Interviewer: The target is the N-terminal MTTase domain of RimO, the ribosomal protein uS12 methylthiotransferase of Rhodopseudomonas palustris: PKISFVSLGCPKALVDSERIITRLRAEGYELARKHDGADLVIVNTCGFLDSAKQESLAAIGEAMATNGKVIVTGCMGAEPEQIEAAYPGVLSITGPQQYESVLEAVHRARP

The starting binder is an antibody Fv: VH: QVQLQQSGPRLVRPSQTLSLTCAISGDSITTIFVLWSWIRQSPSRGLEWLGRTDPLDKDDNDYAVSVKSRITVNPDTSRNQFTLQLNSVTPEDTALYYCARAQLYLQKEYVDYWGQGTLVTVSS VL: QSALTQPASVSGSPGQSITISCTGTSSDVGDLNFVSWYQQHPDKAPKVLLYDVSKRHSGVSSRFSGSKSGNTASLTISGLQAEDQADYHCSSLDSDDRIVFGGGTKLTVL

The predicted pose of the binder on its target:
């Protein structure tokens, strides 16, 4: 199974992304470069600034439009209400550093 | 700091294969969210992206349409380097060749590090 | 011809602001999907200034700024300095997310 992984560019999100990707690869998942070639999409969000929040929401929207099977994690996941209001179809929303919850959401979303 | 060091012949005869190597220091070829690319530059065509490889996603190698039938870009993870092979060269392939690291931002790429450039002349 | 059109040359005096344009001329790149700008001094490799239209790469002076309107992106250099004399290249992505470069602009500082 292939996972498309989008990480917003702040340093905290990149560290979390490396941790999540390492664990997913250890469990046999492969990475996909693009959303439409993947079995699901993970968006690791950044909420440091208002512009980063808007970028994160836009990235979630693109993933929903292109693939539709989207798991959200990272800083915006700690306050999920904004994401839930904008994109109620998101499969799971978790906060930063909740790596086990991300892995559980991926396993639940497996075809 | 990330450095890209190129090596390879500077003169290639028509119909032969151009082969260049790019050695990476200060970074790993398996770094996530980057792609490893070749770009060339000539007075008549300017900068021209040729292709890229991603050692972490073997299906995501991609090449410019203009060279697609003749080009291969291969990673060598054990040596932390990647190569360009361009087959059946003609004098129109004479150019300054750069290897490059492309940084991904929201799944879209830009080039953040360039090698020093290798001027390759294709001539008999 | 390049699918991204830049003026062949621009010039300015020290202290002035100048703008270099980059126009998408085909349906494939006309949206200017992800614009980057590179500076290249003579006999040197290019180096990135901006990505995603207006974001500065680490260490790049705030004198460099970028914008987009319609199918034209612009690089603006304020407070022009002698060392800004160089070639400037824009790039964008085509519909397959392949990098396409503009033809380049030579900036002369008089």
């Amino acid at each position: 199974p292939k996972i498309s992984f989008v990480s917003l560019g702040c340093p905290k999100a990149l560290v979390d992304s490396e941790r999540i990707i390492t664990r997913l690869r250890a469990e046999g998942y492969e990475l996909a470069r693009k959303h439409d070639g993947a079995d699901l999409v993970i968006v690791n969000t950044c909420g440091f600034l208002d512009s980063a929040k808007q970028e994160s929401l836009a990235a979630i929207g693109e993933a929903m439009a292109t693939n539709g099977k989207v798991i959200v994690t990272g800083c915006m996941g700690a306050e999920p209400e904004q994401i839930e209001a904008a994109y109620p179809g998101v499969l799971s929303i978790t906060g930063p550093q909740q790596y086990e919850s991300v892995l559980e959401a991926v396993h639940r979303a497996r075809p | 700091q990330v450095q890209l060091q190129q090596s390879g012949p500077r003169l290639v005869r028509p119909s032969q294969t151009l082969s260049l190597t790019c050695a990476i220091s200060g970074d790993s070829i398996t770094t996530i969210f980057v792609l490893w690319s070749w770009i060339r530059q000539s007075p008549s065509r300017g900068l021209e992206w040729l292709g890229r490889t991603d050692p972490l996603d073997k299906d995501d190698n991609d090449y410019a349409v203009s060279v697609k039938s003749r080009i291969t870009v291969n990673p060598d993870t054990s040596r932390n380097q990647f190569t360009l092979q361009l087959n059946s060269v003609t004098p129109e392939d004479t150019a300054l060749y750069y290897c490059a690291r492309a940084q991904l931002y929201l799944q879209k790429e830009y080039v953040d590090y360039w090698g020093q450039g290798t001027l390759v002349t294709v001539s008999s | 011809q390049s699918a991204l059109t830049q003026p062949a040359s621009v010039s300015g005096s020290p202290g002035q602001s100048i703008t270099i344009s980059c126009t998408g001329t085909s349906s494939d790149v006309g949206d200017l999907n992800f614009v980057s700008w590179y500076q290249q001094h003579p006999d040197k490799a290019p180096k990135v200034l901006l990505y995603d239209v207006s974001k500065r790469h680490s260490g790049v002076s705030s004198r460099f700024s970028g914008s987009k309107s319609g199918n034209t992106a612009s690089l603006t250099i304020s407070g022009l300095q002698a060392e800004d004399q160089a070639d400037y290249h824009c790039s964008s992505l085509d519909s397959d997310d392949r990098i396409v470069f503009g033809g380049g602009t030579k900036l002369t500082v008089l």

Where do they meet?

Designer: Every structure and binding effect here is computed, not measured. H: and L: mark the heavy and light chains, each numbered sequentially, and target residues have no prefix. CDR-H1 lies over the strand carrying Phe5 and Ser7 and the helix carrying Ile21. CDR-H2 meets Lys2 and Arg33, CDR-H3 reaches from His35 to the helical Glu55, and CDR-L3 meets Lys34.

Interviewer: What does H:Q107E do to this working design?

Designer: H:Gln107, in CDR-H3, touches Val6 and hydrogen-bonds to Ser4, His35 and the Arg33 backbone. The swap is predicted to be strongly deleterious, leaving no reliable pose. Glutamate cannot donate hydrogen bonds as the amide does, which may be why.

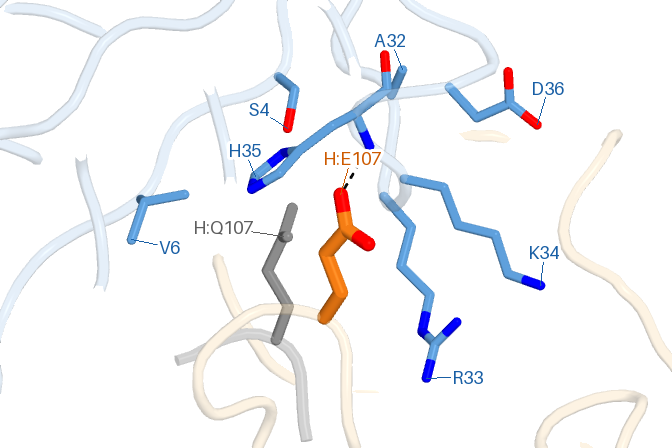
H:Q107E near Ser4, Val6, Arg33 and His35, with the old side chain gray, the new one orange and target residues blue. The close-ups each come from a single predicted structure, whose polar contacts are dashed; the text counts only contacts that most of the models share.

Interviewer: And H:L35Y?

Designer: H:Leu35, in CDR-H1, rests against Arg33. Tyrosine is predicted to be highly deleterious. No convincing complex emerges, perhaps because the ring is too bulky here.

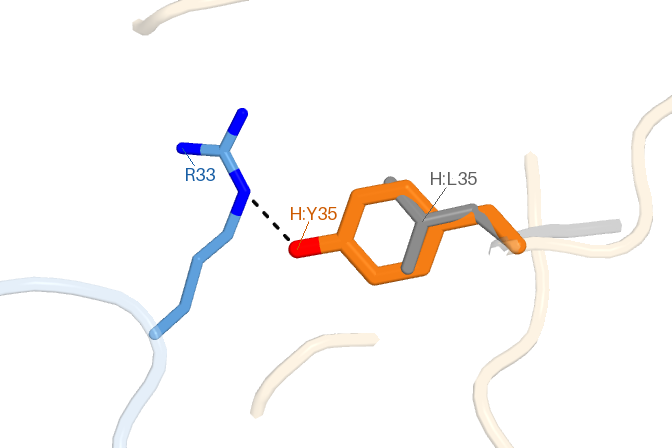
H:L35Y beside Arg33.

Interviewer: What about L:H57Y with L:L93D?

Designer: Neither L:His57 in CDR-L2 nor L:Leu93 in CDR-L3 consistently touches the target. The pair is predicted to be beneficial and enters the working design. The new residues make no lasting contact either, while H:Gln107 trades Ser4 and Val6 for packing against His35. These contacts don't explain the gain.

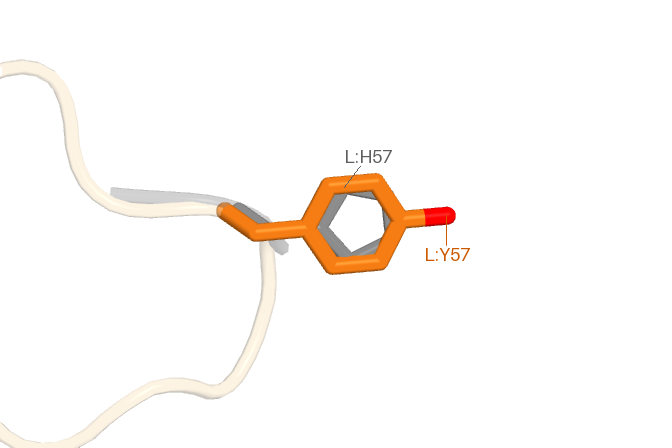
L:H57Y, with no target residue near enough to show.

Interviewer: How do H:I32V and H:F33N fare together?

Designer: In CDR-H1, H:Ile32 touches Glu18 and Ile21, and H:Phe33 nestles among Phe5, Ser7, Leu14, Ser17 and Ile21. This variant is predicted to be strongly deleterious. It has no dependable pose, plausibly because so much hydrophobic surface goes uncompensated.

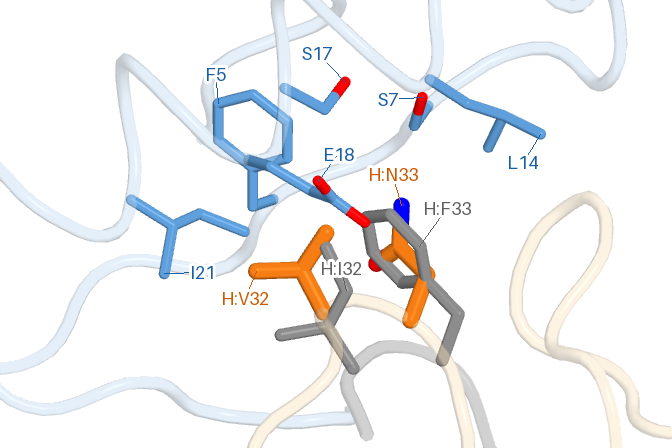
H:I32V and H:F33N near Phe5, Ser7, Leu14 and Ile21.

Interviewer: And H:F33N with H:V34T?

Designer: The same ring is replaced, along with H:Val34, which has no stable target contact. The prediction is again strongly deleterious, with no settled pose. Loss of the ring is the shared suspect.

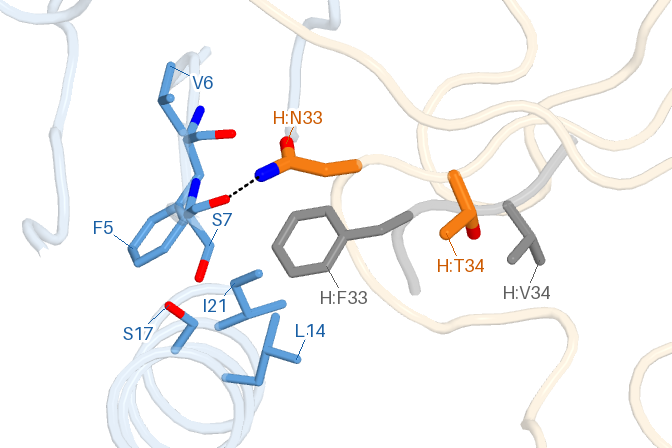
H:F33N and H:V34T near Phe5, Ser7 and Ile21.

Interviewer: What happens with H:I32V, H:F33N, H:L35E and L:D96N?

Designer: H:Ile32 and H:Phe33 cover the patch around Ile21, while H:Leu35 only grazes Arg33 and L:Asp96 only grazes Lys34. The combination is predicted to be beneficial, and all four swaps carry forward.

H:Val32 keeps Ile21. H:Asn33 touches Val6 and hydrogen-bonds to the backbone of Phe5 and Ser7, a good match for an amide that both donates and accepts. H:Glu35 forms a salt bridge with Arg33, and L:Asn96 has no regular partner. CDR-H3 gains Ala58 but loses some hydrogen bonds. Since the first two swaps are deleterious as a pair, the difference lies with the other two. The salt bridge probably holds the loop where asparagine can reach the strand, though no variant isolates it.

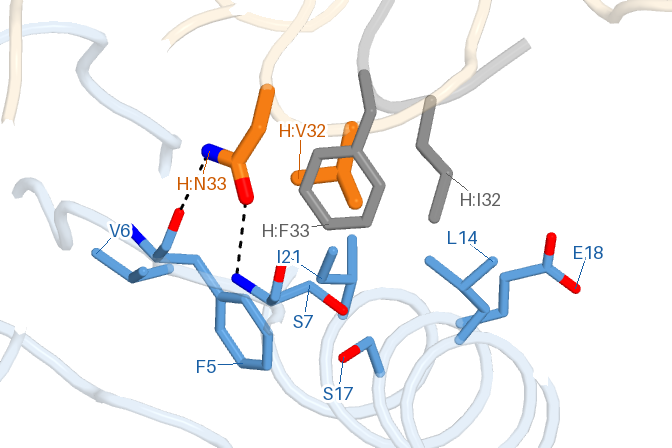
H:I32V and H:F33N near Phe5, Val6, Ser7 and Ile21.

Interviewer: What of H:V32I, H:N33D, H:V34T and H:E35L?

Designer: These alter the Ile21 contact, the strand hydrogen bonds, a noncontacting position and an Arg33 salt bridge, respectively. Together they are predicted to be severely deleterious, without a credible pose. Losing both the amide donor and the bridge could account for it.

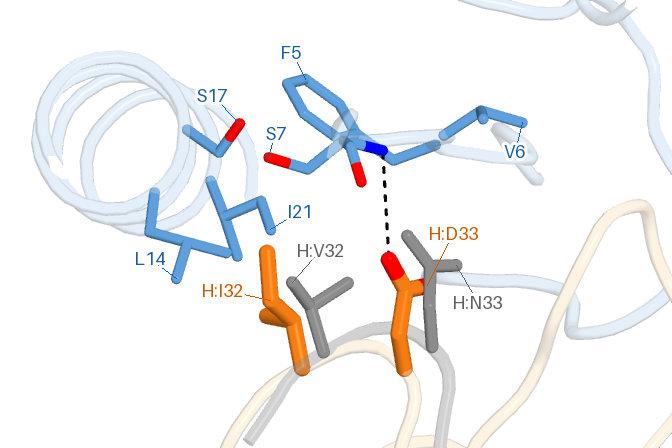
H:V32I and H:N33D near Phe5, Ser7 and Ile21.

Interviewer: And L:D97Q, in CDR-L3?

Designer: L:Asp97 lies against Lys34 and forms a salt bridge with it. Glutamine is predicted to be deleterious. It hydrogen-bonds to Arg33 instead, and H:Gln107 gains a bond to His35, but these apparently don't repay the lost Lys34 interaction.

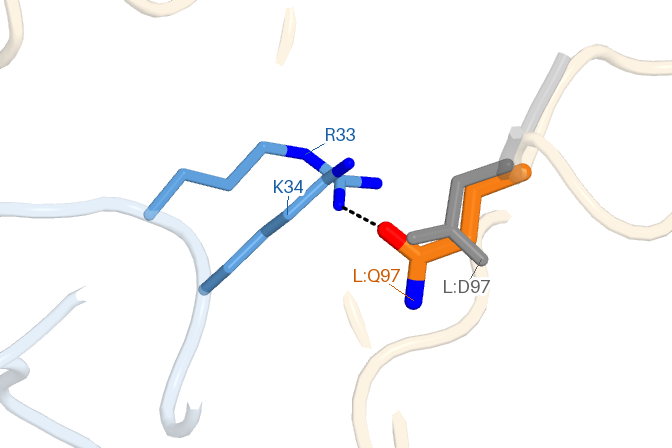
L:D97Q beside Arg33 and Lys34.

Interviewer: How about H:N33Y, H:E35W, H:D57H and H:Q107L?

Designer: H:Asn33 holds the strand and H:Glu35 pairs with Arg33. H:Asp57 touches Leu31 and Ala32 and bonds to the Arg33 backbone. H:Gln107 bonds to the backbone of Arg33 and His35 and touches Glu62. The set is predicted to be strongly deleterious. The binder cannot be placed reliably, probably because several polar contacts go at once.

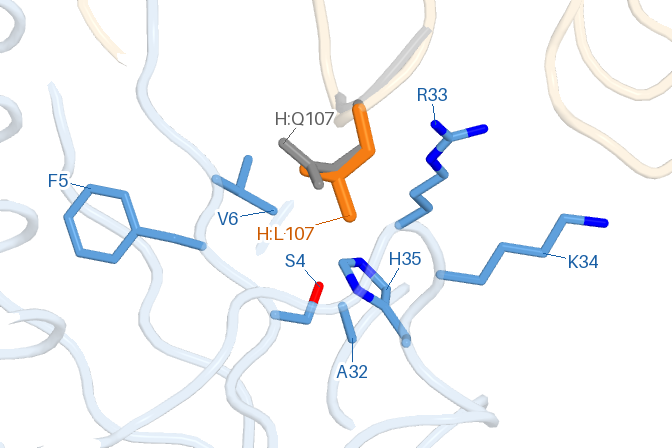
H:Q107L near Ser4, Val6, Arg33 and His35, with the old binder overlaid on the new pose.

Interviewer: What does H:E109D do?

Designer: H:Glu109, in CDR-H3, forms a salt bridge with Arg33. Shortening it is predicted to be beneficial, so aspartate joins the working design. The bridge persists, while H:Gln107 gives up its bond to the Arg33 backbone and bonds to Lys34 through its own backbone. The shorter acid may hold the same charge pair with less flexibility.

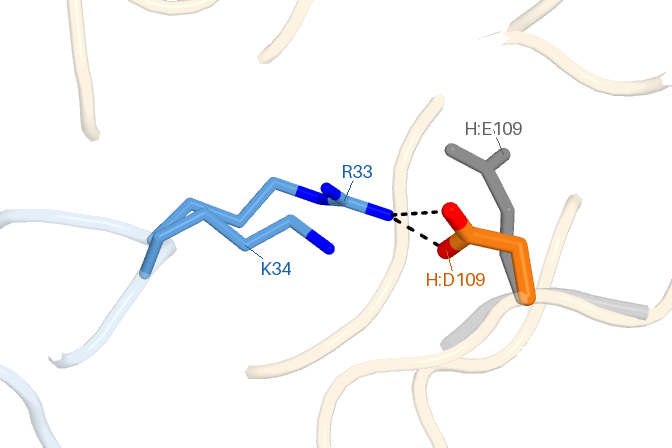
H:E109D beside Arg33 and Lys34.

Interviewer: And H:L104Y, in the same loop?

Designer: H:Leu104 leans on Arg33. Here tyrosine is predicted to be deleterious. It still touches Arg33, but H:Gln107 exchanges its Lys34 bond for bonds to His35 and the Arg33 backbone. The larger ring may nudge the loop out of its preferred position.

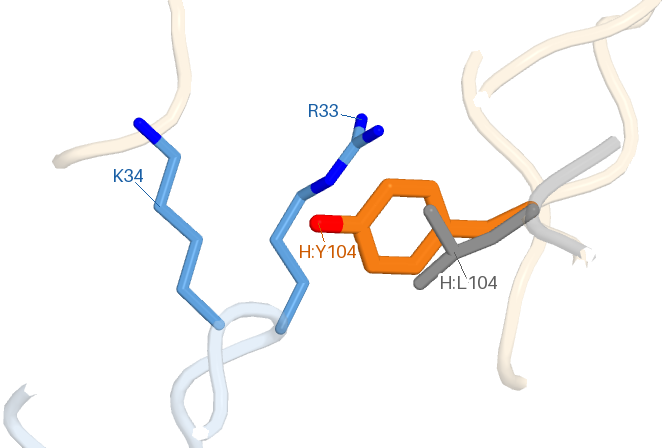
H:L104Y beside Arg33 and Lys34.

Interviewer: What about H:T31R with H:V34T?

Designer: Neither CDR-H1 position has a persistent target contact. The variant is predicted to be neutral and is not kept. H:Arg31 just brushes Leu14, and contacts around Arg33 rearrange, including a new salt bridge from L:Asp93, with no clear net gain.

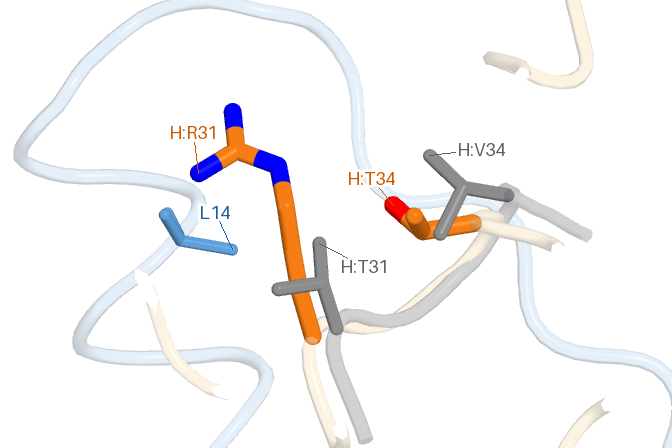
H:T31R and H:V34T with Leu14.

Interviewer: And H:N33I alone?

Designer: H:Asn33 hydrogen-bonds to the backbone of Phe5 and Ser7. Replacing it is predicted to be strongly deleterious. Isoleucine touches Ser7 and Leu14, the binder shifts, and H:Glu35 and H:Asp60 lose their packing against Arg33. This suggests that the amide sets the binder's position. Hydrophobicity alone seems insufficient, even though the larger phenylalanine serves in the starting design.

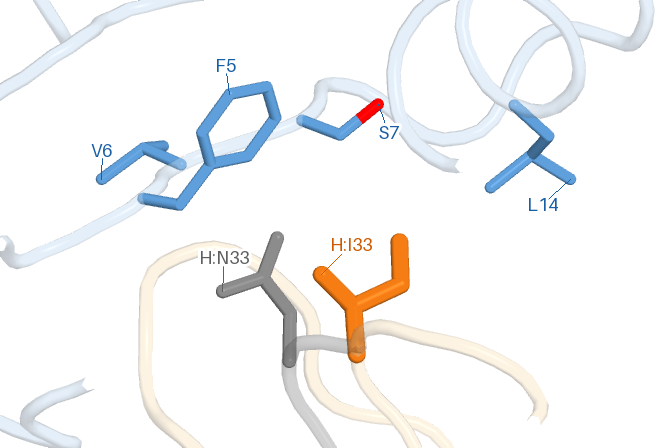
H:N33I near Phe5, Val6, Ser7 and Leu14.

Interviewer: How do H:S28K, H:E35L, H:D59S and H:A102S fare?

Designer: H:Glu35 pairs with Arg33, and H:Asp59 in CDR-H2 with Lys2. The other two make no regular contact. The result is predicted to be highly deleterious, with no trustworthy pose. Removing acids that face a basic surface is the likeliest cause.

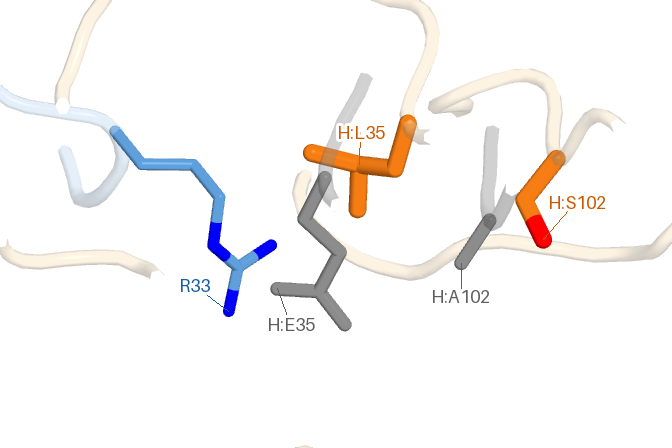
H:E35L and H:A102S with Arg33.

Interviewer: And H:D59S with H:L104R?

Designer: H:Asp59 supplies the Lys2 bridge, and H:Leu104 flanks Arg33. This pair is predicted to be strongly deleterious, and its placement is uncertain. The lost bridge, a new positive charge beside Arg33, or both could be responsible.

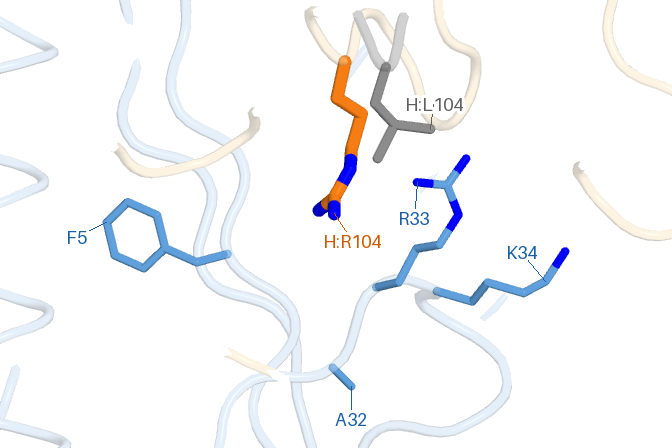
H:L104R near Phe5, Ala32, Arg33 and Lys34.

Interviewer: What about H:E35L, H:Q107E, H:D109E and H:Y110F?

Designer: H:Glu35 and H:Asp109 both pair with Arg33, H:Gln107 engages Lys34, His35 and Glu62, and H:Tyr110 has no lasting contact. The variant is predicted to be severely deleterious and yields no reliable complex. It includes a swap already deleterious alone and reverses a beneficial one, so several causes are plausible.

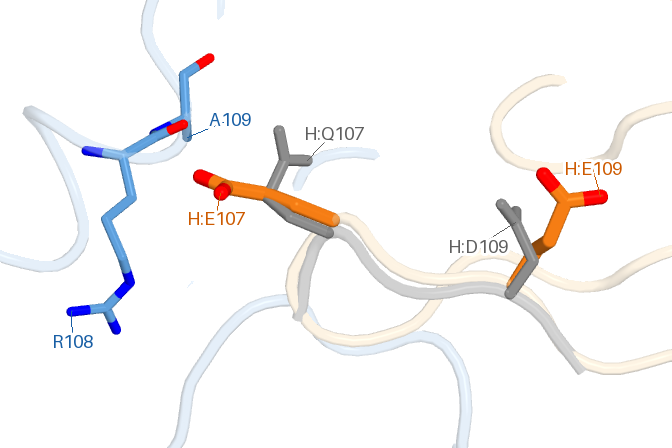
H:Q107E and H:D109E with the target's Arg108 and Ala109, the old binder overlaid on the new pose.

Interviewer: And just H:E35L with H:Y110F?

Designer: Of these, only H:Glu35 steadily contacts the target, at Arg33. The two are predicted to be strongly deleterious, again without a well-defined pose. That points to the salt bridge, although a role for the tyrosine hydroxyl cannot be excluded.

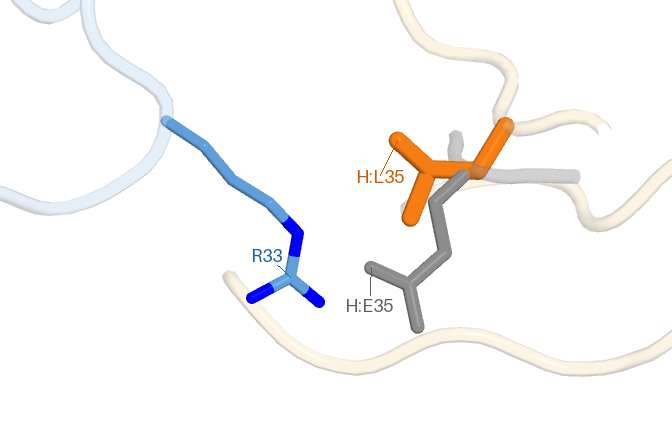
H:E35L beside Arg33.

Interviewer: What happens with H:L104D and H:D109E?

Designer: H:Leu104 sits against Arg33, and H:Asp109 pairs with its charge. The change is predicted to be neutral, so the working design stands. Both new acids form salt bridges with Arg33. The added bridge may offset the return to the less favored glutamate.

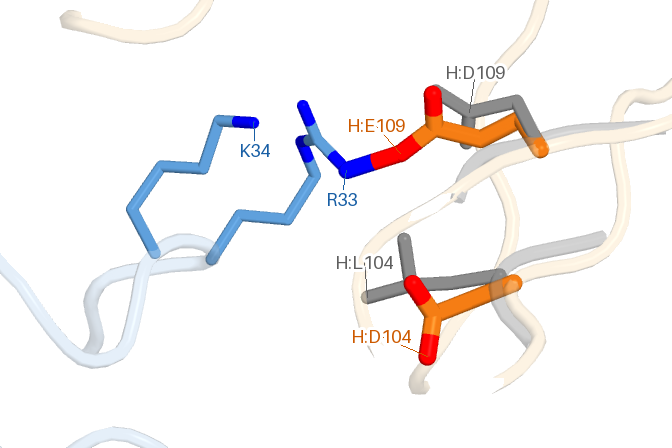
H:L104D and H:D109E beside Arg33 and Lys34.

Interviewer: And H:Q103L?

Designer: H:Gln103, in CDR-H3, has no consistent target partner. Leucine is predicted to be neutral and is not adopted. It skims Arg33, and contacts appear elsewhere, including a bridge from H:Asp54 to Arg33. Extra contacts need not improve predicted binding.

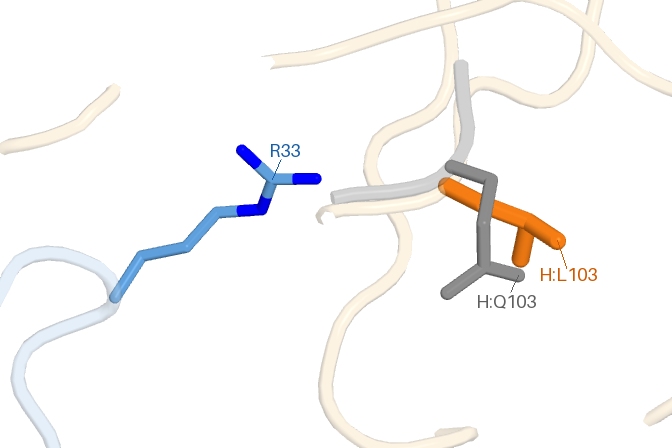
H:Q103L beside Arg33.

Interviewer: Which design comes out best overall?

Designer: The one carrying H:I32V, H:F33N, H:L35E, H:E109D, L:H57Y, L:L93D and L:D96N. Relative to the start, these swaps together are predicted to be strongly beneficial, with moderate confidence in the modelled interface. Its sequence is: VH: QVQLQQSGPRLVRPSQTLSLTCAISGDSITTVNVEWSWIRQSPSRGLEWLGRTDPLDKDDNDYAVSVKSRITVNPDTSRNQFTLQLNSVTPEDTALYYCARAQLYLQKDYVDYWGQGTLVTVSS VL: QSALTQPASVSGSPGQSITISCTGTSSDVGDLNFVSWYQQHPDKAPKVLLYDVSKRYSGVSSRFSGSKSGNTASLTISGLQAEDQADYHCSSDDSNDRIVFGGGTKLTVL

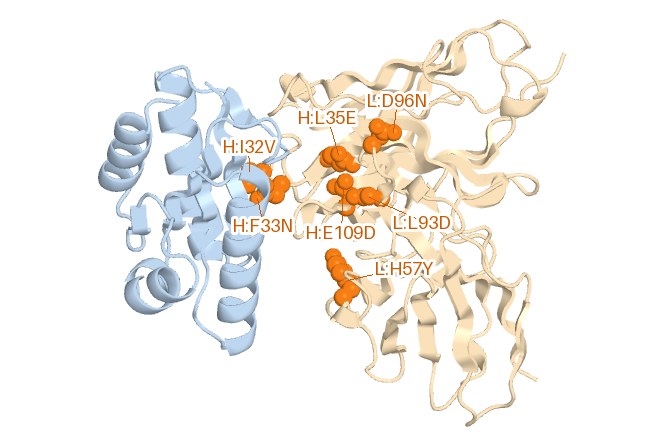
The whole final complex, with the target pale blue, the binder pale orange and side chains that differ from the start as orange spheres.

Interviewer: So what does this target want from a binder?

Designer: The predictions favor acids facing its basic residues: H:Glu35, H:Asp60 and H:Asp109 around Arg33, H:Asp59 at Lys2, and L:Asp97 beside Lys34. They favor an amide at H:Asn33 to bond with the backbone of Phe5 and Ser7, a benefit seen only in designs that also carry H:Glu35 and L:Asn96. H:Asp57 and H:Gln107 supply hydrogen bonds to the backbone of the Arg33 to His35 loop. Modest aliphatic side chains complete the interface, with H:Val32 on Phe5 and Ile21, H:Leu56 on Leu31, H:Leu104 on Arg33, and H:Leu106 on Ala58 and Ala59.

They disfavor large rings at H:35 or H:104, isoleucine at H:33, glutamate at H:107, and combinations that strip away the acids or put positive charge next to Arg33.